The target was the bacterial UPF0235 protein E6J80_08340. Its site comprised a helix near the C-terminus, a neighboring strand and the adjoining loops, and the binder was a helical miniprotein of 86 residues.

Target sequence: MQIKVVPKSSRNGIAGWMGDTLKVWVTAPPERGKANVAVQAVLADALGVSRESIRLVAGLKSSRKVVEIDGLAAAEVHRRLLCRNKVARV

Starting binder: SPAEDAMLIRFYRMLEIHAEVMPPDDRRTIERGVEQLQRDLARGVTPADLFRRFTRGIRRDMNTRSPRVRALIRSVQRFAREAAAQ

Folding the sequences together gives this model.
Amino acid sequence: MQIKVVPKSSRNGIAGWMGDTLKVWVTAPPERGKANVAVQAVLADALGVSRESIRLVAGLKSSRKVVEIDGLAAAEVHRRLLCRNKVARV
Amino acid sequence: SPAEDAMLIRFYRMLEIHAEVMPPDDRRTIERGVEQLQRDLARGVTPADLFRRFTRGIRRDMNTRSPRVRALIRSVQRFAREAAAQ
Repeated sequence: MQIKVVPKSSRNGIAGWMGDTLKVWVTAPPERGKANVAVQAVLADALGVSRESIRLVAGLKSSRKVVEIDGLAAAEVHRRLLCRNKVARV
Repeated sequence: SPAEDAMLIRFYRMLEIHAEVMPPDDRRTIERGVEQLQRDLARGVTPADLFRRFTRGIRRDMNTRSPRVRALIRSVQRFAREAAAQ
């Protein structure tokens, strides 16, 4: 699943879809993997899975990342994200 | 199946597009319809029948005179036809 991460945001949450890319806000800065940890937390909360289930497999140093979600089929991931363009507390 | 999963992904993404321009009560009705679709899917209902059932739920629970609701119905019906052709 492709994501676009916006670091140093005022809030954590799912911003919505940009084509096939999920936009994610994180309050964490981009440096030293802090944004990566925050992304895992936001997605785990939104999907109702453990943080360990969220694996960043590409774009570790980029705002554009690819994640794999262990234990959920791709269709189930998209189902759980439906109408999730809300601010979430991490 | 991979083909069914791909069709469901496209369907959920289509639903998000419509839901973004709807009031909260209509968005909640869409969410409940998806919950029912998931239950029917788990029971082995075919994709074509899932989408036909979803359409019936929209007609039952939403204002079918609304242009936004009519657009949603047309979009779901396209998915039902696509699924039936496979």

The target helix presented A74, A75, H78, R79, L82 and C83, with W17 on the strand and G19 and D20 in a loop. The binder faced them with its first two helices. All structures and binding effects described here were computed predictions, not experimental findings. Each mutant was made from, and compared with, the working design, meaning the best sequence up to that point.

The predicted annotation for R13K with E16S was strongly affinity-reducing. On binder helix 1, K13 kept the packing against target W17 and H78 and the salt bridge to D20, but lost a hydrogen bond to the G19 backbone. S16 gave up a bond to the target C83 backbone and only grazed L82. The pair did not reveal which change mattered.

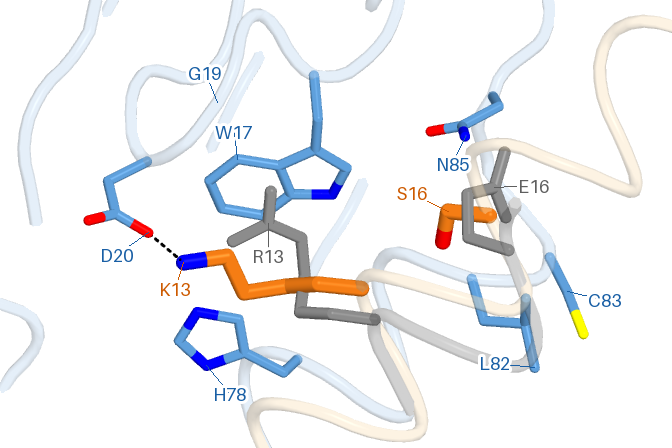
R13K and E16S near target W17, D20, H78 and L82, with old side chains gray, new ones orange and target residues blue. Only one of the repeated predictions is pictured each time, with dashes for its possible hydrogen bonds; the text goes by what most predictions agree on, which may be fewer bonds.

Next came Y12A with E16D, which hurt predicted binding severely. Binder Y12 had rested against target H78 and R79, and E16 had reached L82 and C83. The mutant could not be placed reliably on the target. Removing the aromatic ring was a plausible cause, although the shorter acid may have contributed.

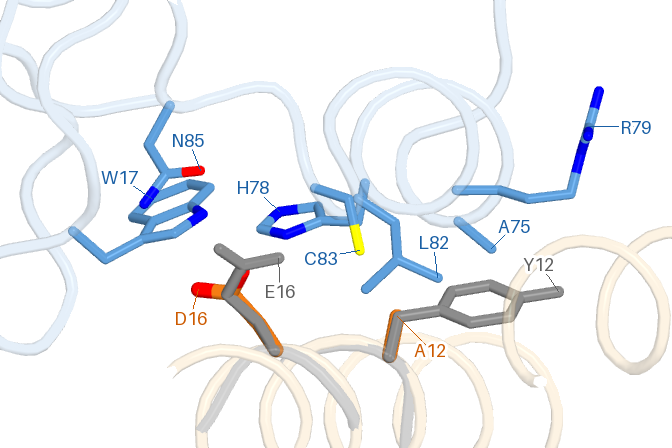
Y12A and E16D, overlaid on the earlier pose, near target H78, R79, L82 and C83.

Against the target, E16L with V34I made for a far worse binder in the model. Leucine could not reproduce the side-chain hydrogen bond to target C83, and isoleucine added bulk where helix 2 met target R79 and L82. No dependable complex emerged to distinguish these effects.

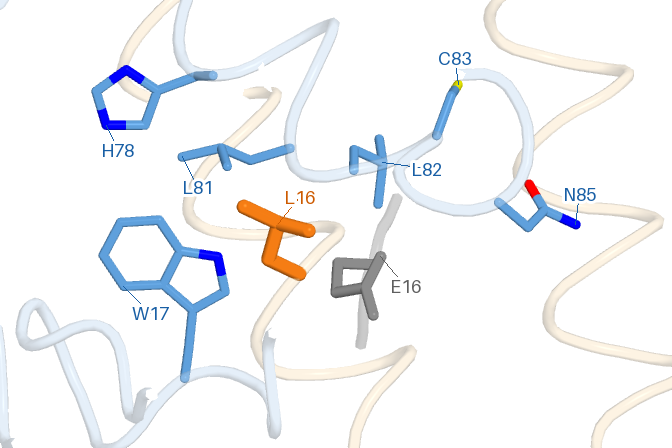
E16L beside target W17, L82 and C83.

I9A with R13L was annotated as affinity-neutral in the prediction. A9 lost touch with target H78, while L13 kept its packing on W17 and H78 without arginine's polar bonds. Binder E16 also lost its bond to target C83. New hydrogen bonds from binder D5 to the target backbone at A74 and A75 may have compensated. Neither mutation was kept.

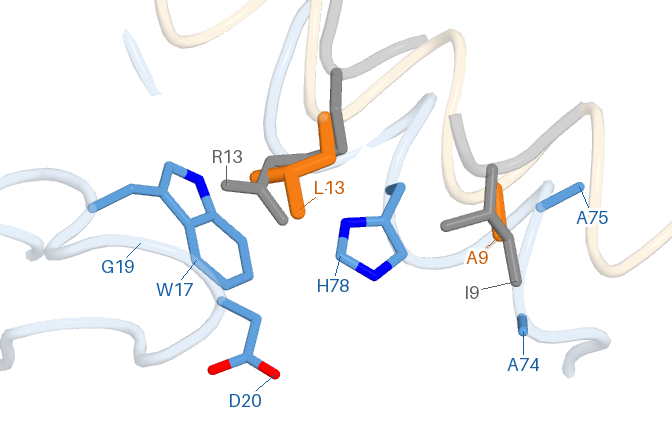
I9A and R13L near target W17, D20, A74 and H78.

The pair L8I and E31L left predicted binding essentially unchanged and was set aside. Binder position 8 only brushed target A75 with either side chain. On helix 2, L31 added contact with target L82 to that with C83, without evident benefit.

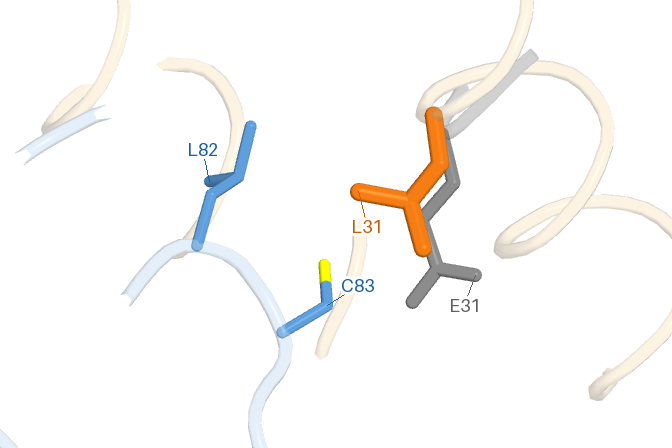
E31L beside target L82 and C83.

I9A with E31I made for a better predicted binder, and both mutations entered the working design. A9 lay against target A74 and H78, and I31 put a nonpolar side chain against C83. Binder D5 again bonded to the backbone of target A74 and A75, suggesting that a small residue at position 9 let it approach. Binder E16 switched its hydrogen bond from target C83 to W17, while binder R13 lost its bond to target G19 and binder V34 left target L82. Neither mutation could be credited alone.

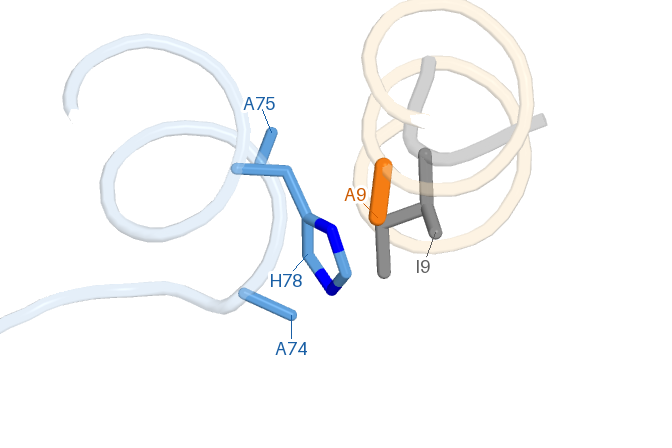
I9A beside target A74, A75 and H78.

The computed annotation for A9L with R13F was strongly affinity-reducing. Leucine enlarged the side chain facing target A74 and H78, and phenylalanine removed the charge that had paired with target D20. Crowding or the lost salt bridge could have been responsible, but the binding geometry was uncertain.

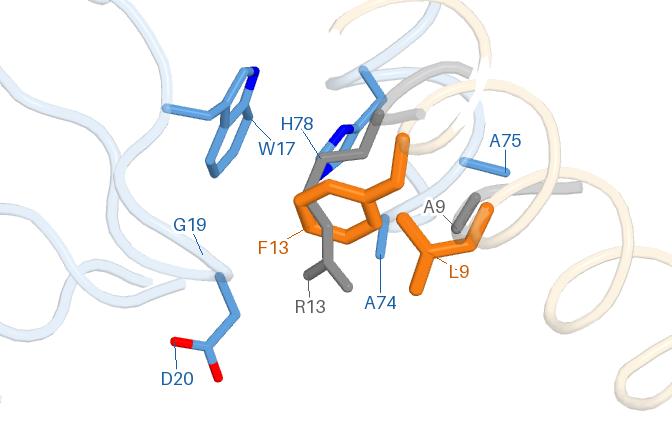
A9L and R13F near target W17, D20, A74 and H78.

D5F with L15V came next and greatly harmed predicted binding. Phenylalanine could not supply aspartate's hydrogen bonds to target A74 and A75, and valine had less reach toward target L82. With no trustworthy structure, both explanations remained inferences.

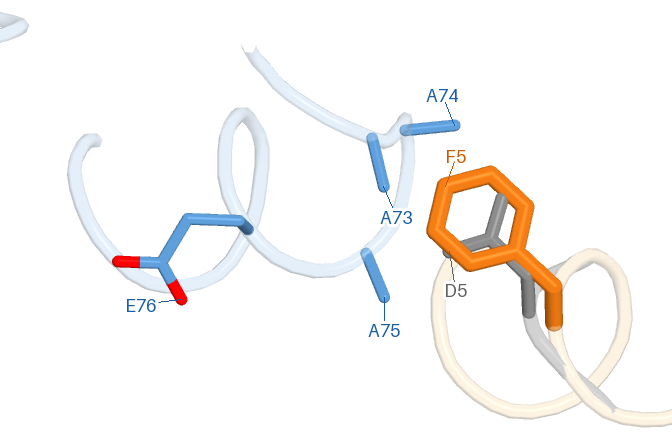
D5F, overlaid on the earlier pose, near target A73 to E76.

D5E alone made for a far worse binder in the model. Glutamate kept the charge and touched target A75, but lost both backbone hydrogen bonds. Backbone amides at the start of a helix lack partners within it, and aspartate probably had the length to cap them. Elsewhere, binder R27 gained a bond to the target L82 backbone but approached the positively charged target R84.

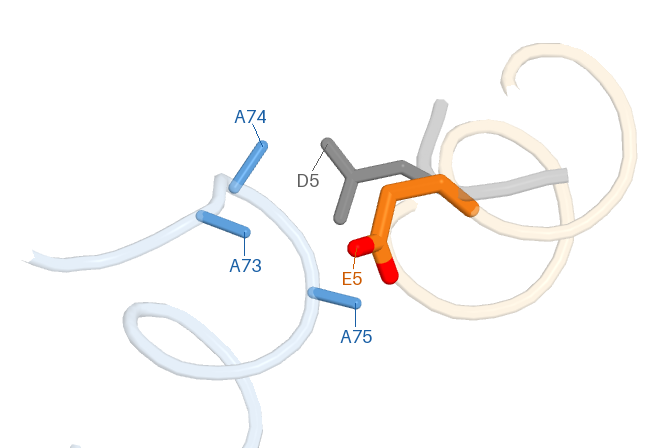
D5E beside target A73, A74 and A75.

D5M was annotated as strongly affinity-reducing in the prediction. Methionine merely skimmed target A75 and made neither hydrogen bond, although binder A9 gained contact with that alanine. This supported a specific polar role for position 5.

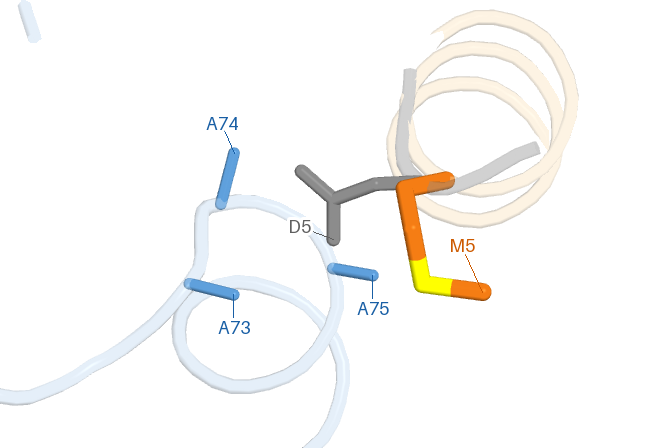
D5M beside target A73, A74 and A75.

The next mutation, L15K, badly hurt predicted binding. Binder L15 had made a hydrophobic contact with target L82, and the mutant had no well-defined placement. Burying a charge against leucine is costly, which probably explained the loss.

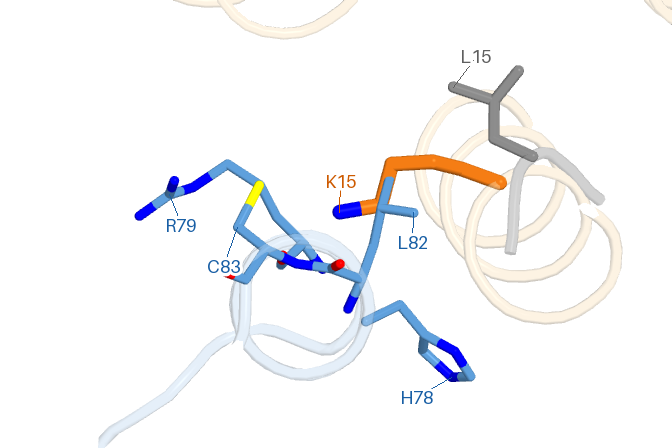
L15K, overlaid on the earlier pose, near target H78, R79 and L82.

Against the target, E16S made for a better predicted binder and joined the working design. Glutamate had contacted target W17 and L82, with a hydrogen bond to W17 and a salt bridge to R84. Serine hardly reached the target, while binder E20 gained packing on target G16. The smaller residue may have let the helix settle, though the contacts did not fully explain the gain. The first mutant's loss therefore probably reflected R13K or the different background.

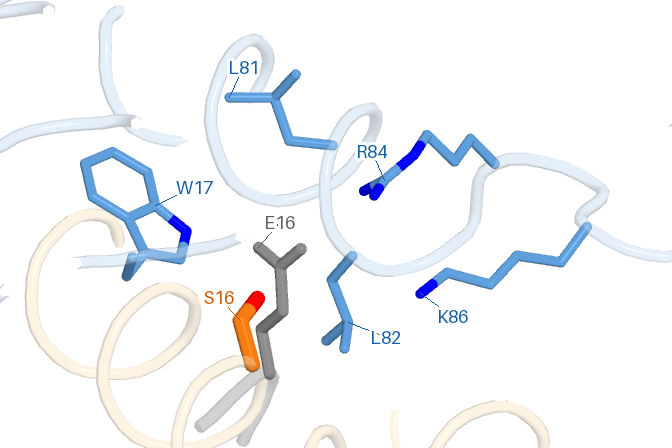
E16S near target W17, L82 and R84.

The predicted annotation for Y12R was strongly affinity-reducing. Tyrosine had covered target A75, H78 and R79, and no reliable arrangement was found for the mutant. Arginine removed the ring and may have been repelled by target R79.

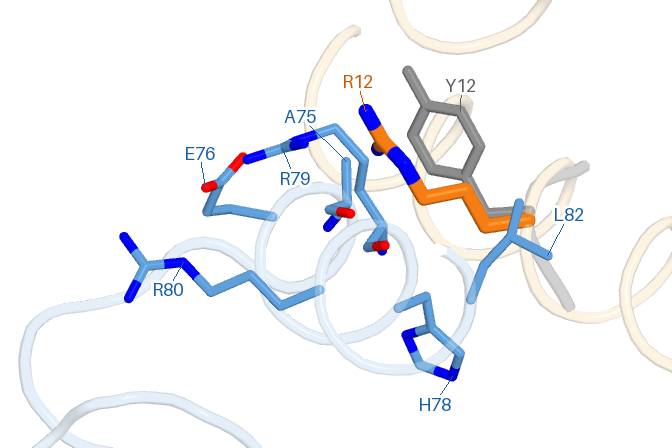
Y12R, overlaid on the earlier pose, near target A75, H78 and R79.

Y12F with P47L followed, and it did not appreciably change predicted binding. F12 retained the contacts with target A75, H78 and R79, while position 47, on binder helix 3, had no lasting contact with the target before or after. The pair was not carried forward.

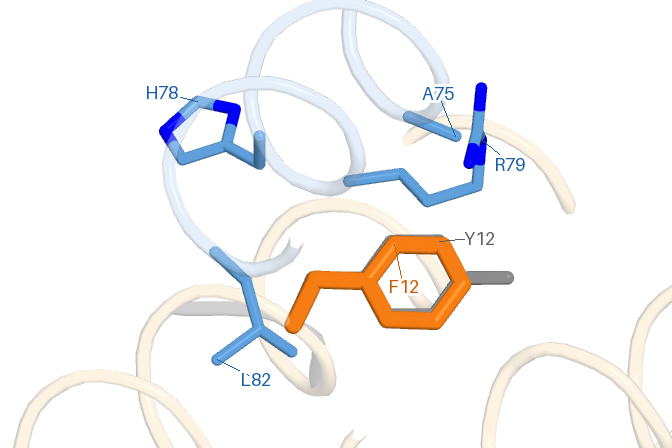
Y12F near target A75, H78, R79 and L82.

A19L made for a much poorer binder in the model. Alanine had scarcely met target L82, whereas leucine packed against it, as did binder V34. However, binder L15 lost its hold on that residue, and binder E20 lost its packing on target G16 and its bond to the W17 backbone. The added bulk apparently displaced more useful contacts.

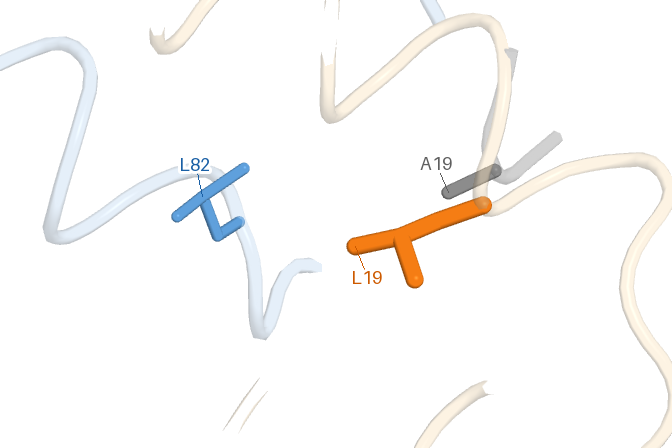
A19L beside target L82.

L15W with R27I was annotated as strongly affinity-reducing in the prediction. W15 still lay against target L82. I27 touched target A88 and shed an unfavorable charge near K86, but forfeited arginine's hydrogen bond to the L82 backbone. Either that loss or tryptophan's size could have been responsible.

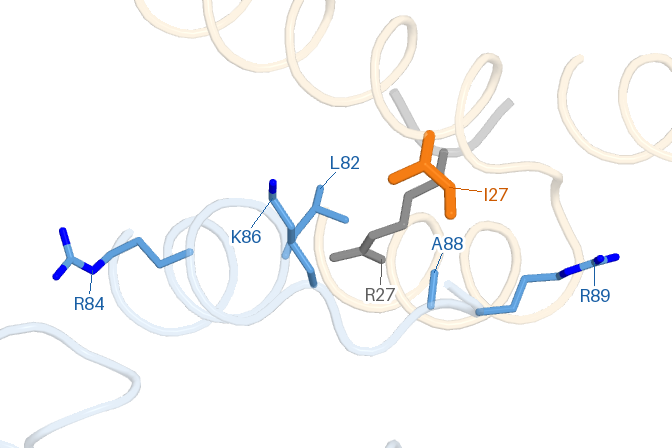
R27I near target L82, K86 and A88.

Taken on its own, Y12F left predicted binding about the same and was not retained. The ring still covered target A75, H78 and R79, implying that the hydroxyl contributed little.

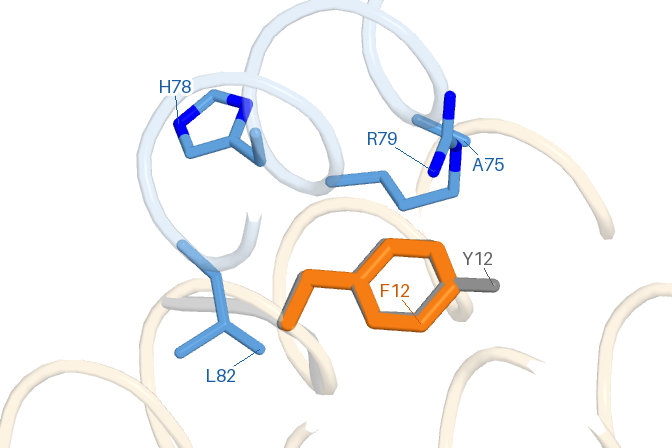
Y12F beside target A75, H78 and R79.

Against the target, R13Y with R27Y made for a worse predicted binder. Y13 stayed on target W17 and H78 and exchanged contact with D20 for a bond to the G19 backbone. Y27 preserved the bond to target L82 and touched N85. Packing shifted around binder A9 and I31, and binder D5 lost its bond to target A74, which may have outweighed the gains.

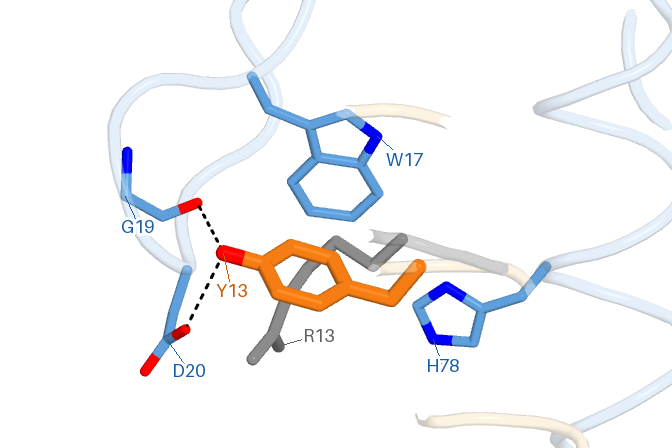
R13Y near target W17, G19, D20 and H78.

The best design overall carried I9A, E16S and E31I. It ranked far above the start, and its interface was predicted with confidence.

Final binder: SPAEDAMLARFYRMLSIHAEVMPPDDRRTIIRGVEQLQRDLARGVTPADLFRRFTRGIRRDMNTRSPRVRALIRSVQRFAREAAAQ

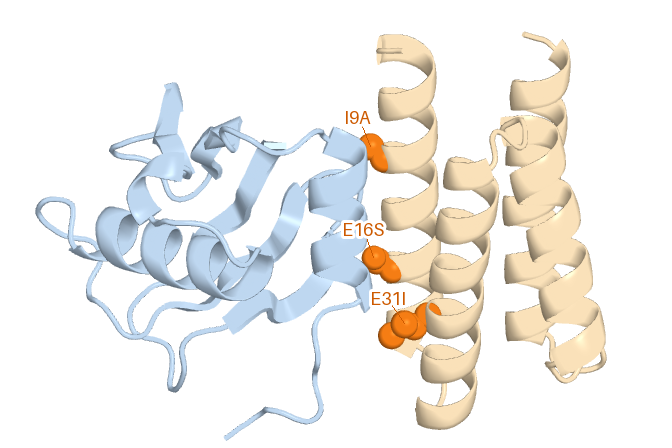
The final complex, with the target pale blue, the binder pale orange and the side chains changed by I9A, E16S and E31I as orange spheres.

The predictions favored a binder whose first helix carried most of the interface. It needed aspartate at position 5 to bond to the start of the target helix, tyrosine or phenylalanine at 12 to cover target H78 and R79, and a moderately sized hydrophobic residue, leucine, at 15 against target L82. Small side chains suited binder positions 16 and 19, and probably 9. Binder R13, I17 and E20 met the region around target W17, although leucine was tolerated at 13 alongside I9A. On helix 2, R27 bonded to the target L82 backbone, and I31, V34 and Q38 together covered target R79 and C83, but their separate contributions were not established.

The predictions argued against lengthening the side chain at binder position 5, placing a positive charge at 12 or 15, and adding bulk at 19, where a new contact came at the expense of existing ones.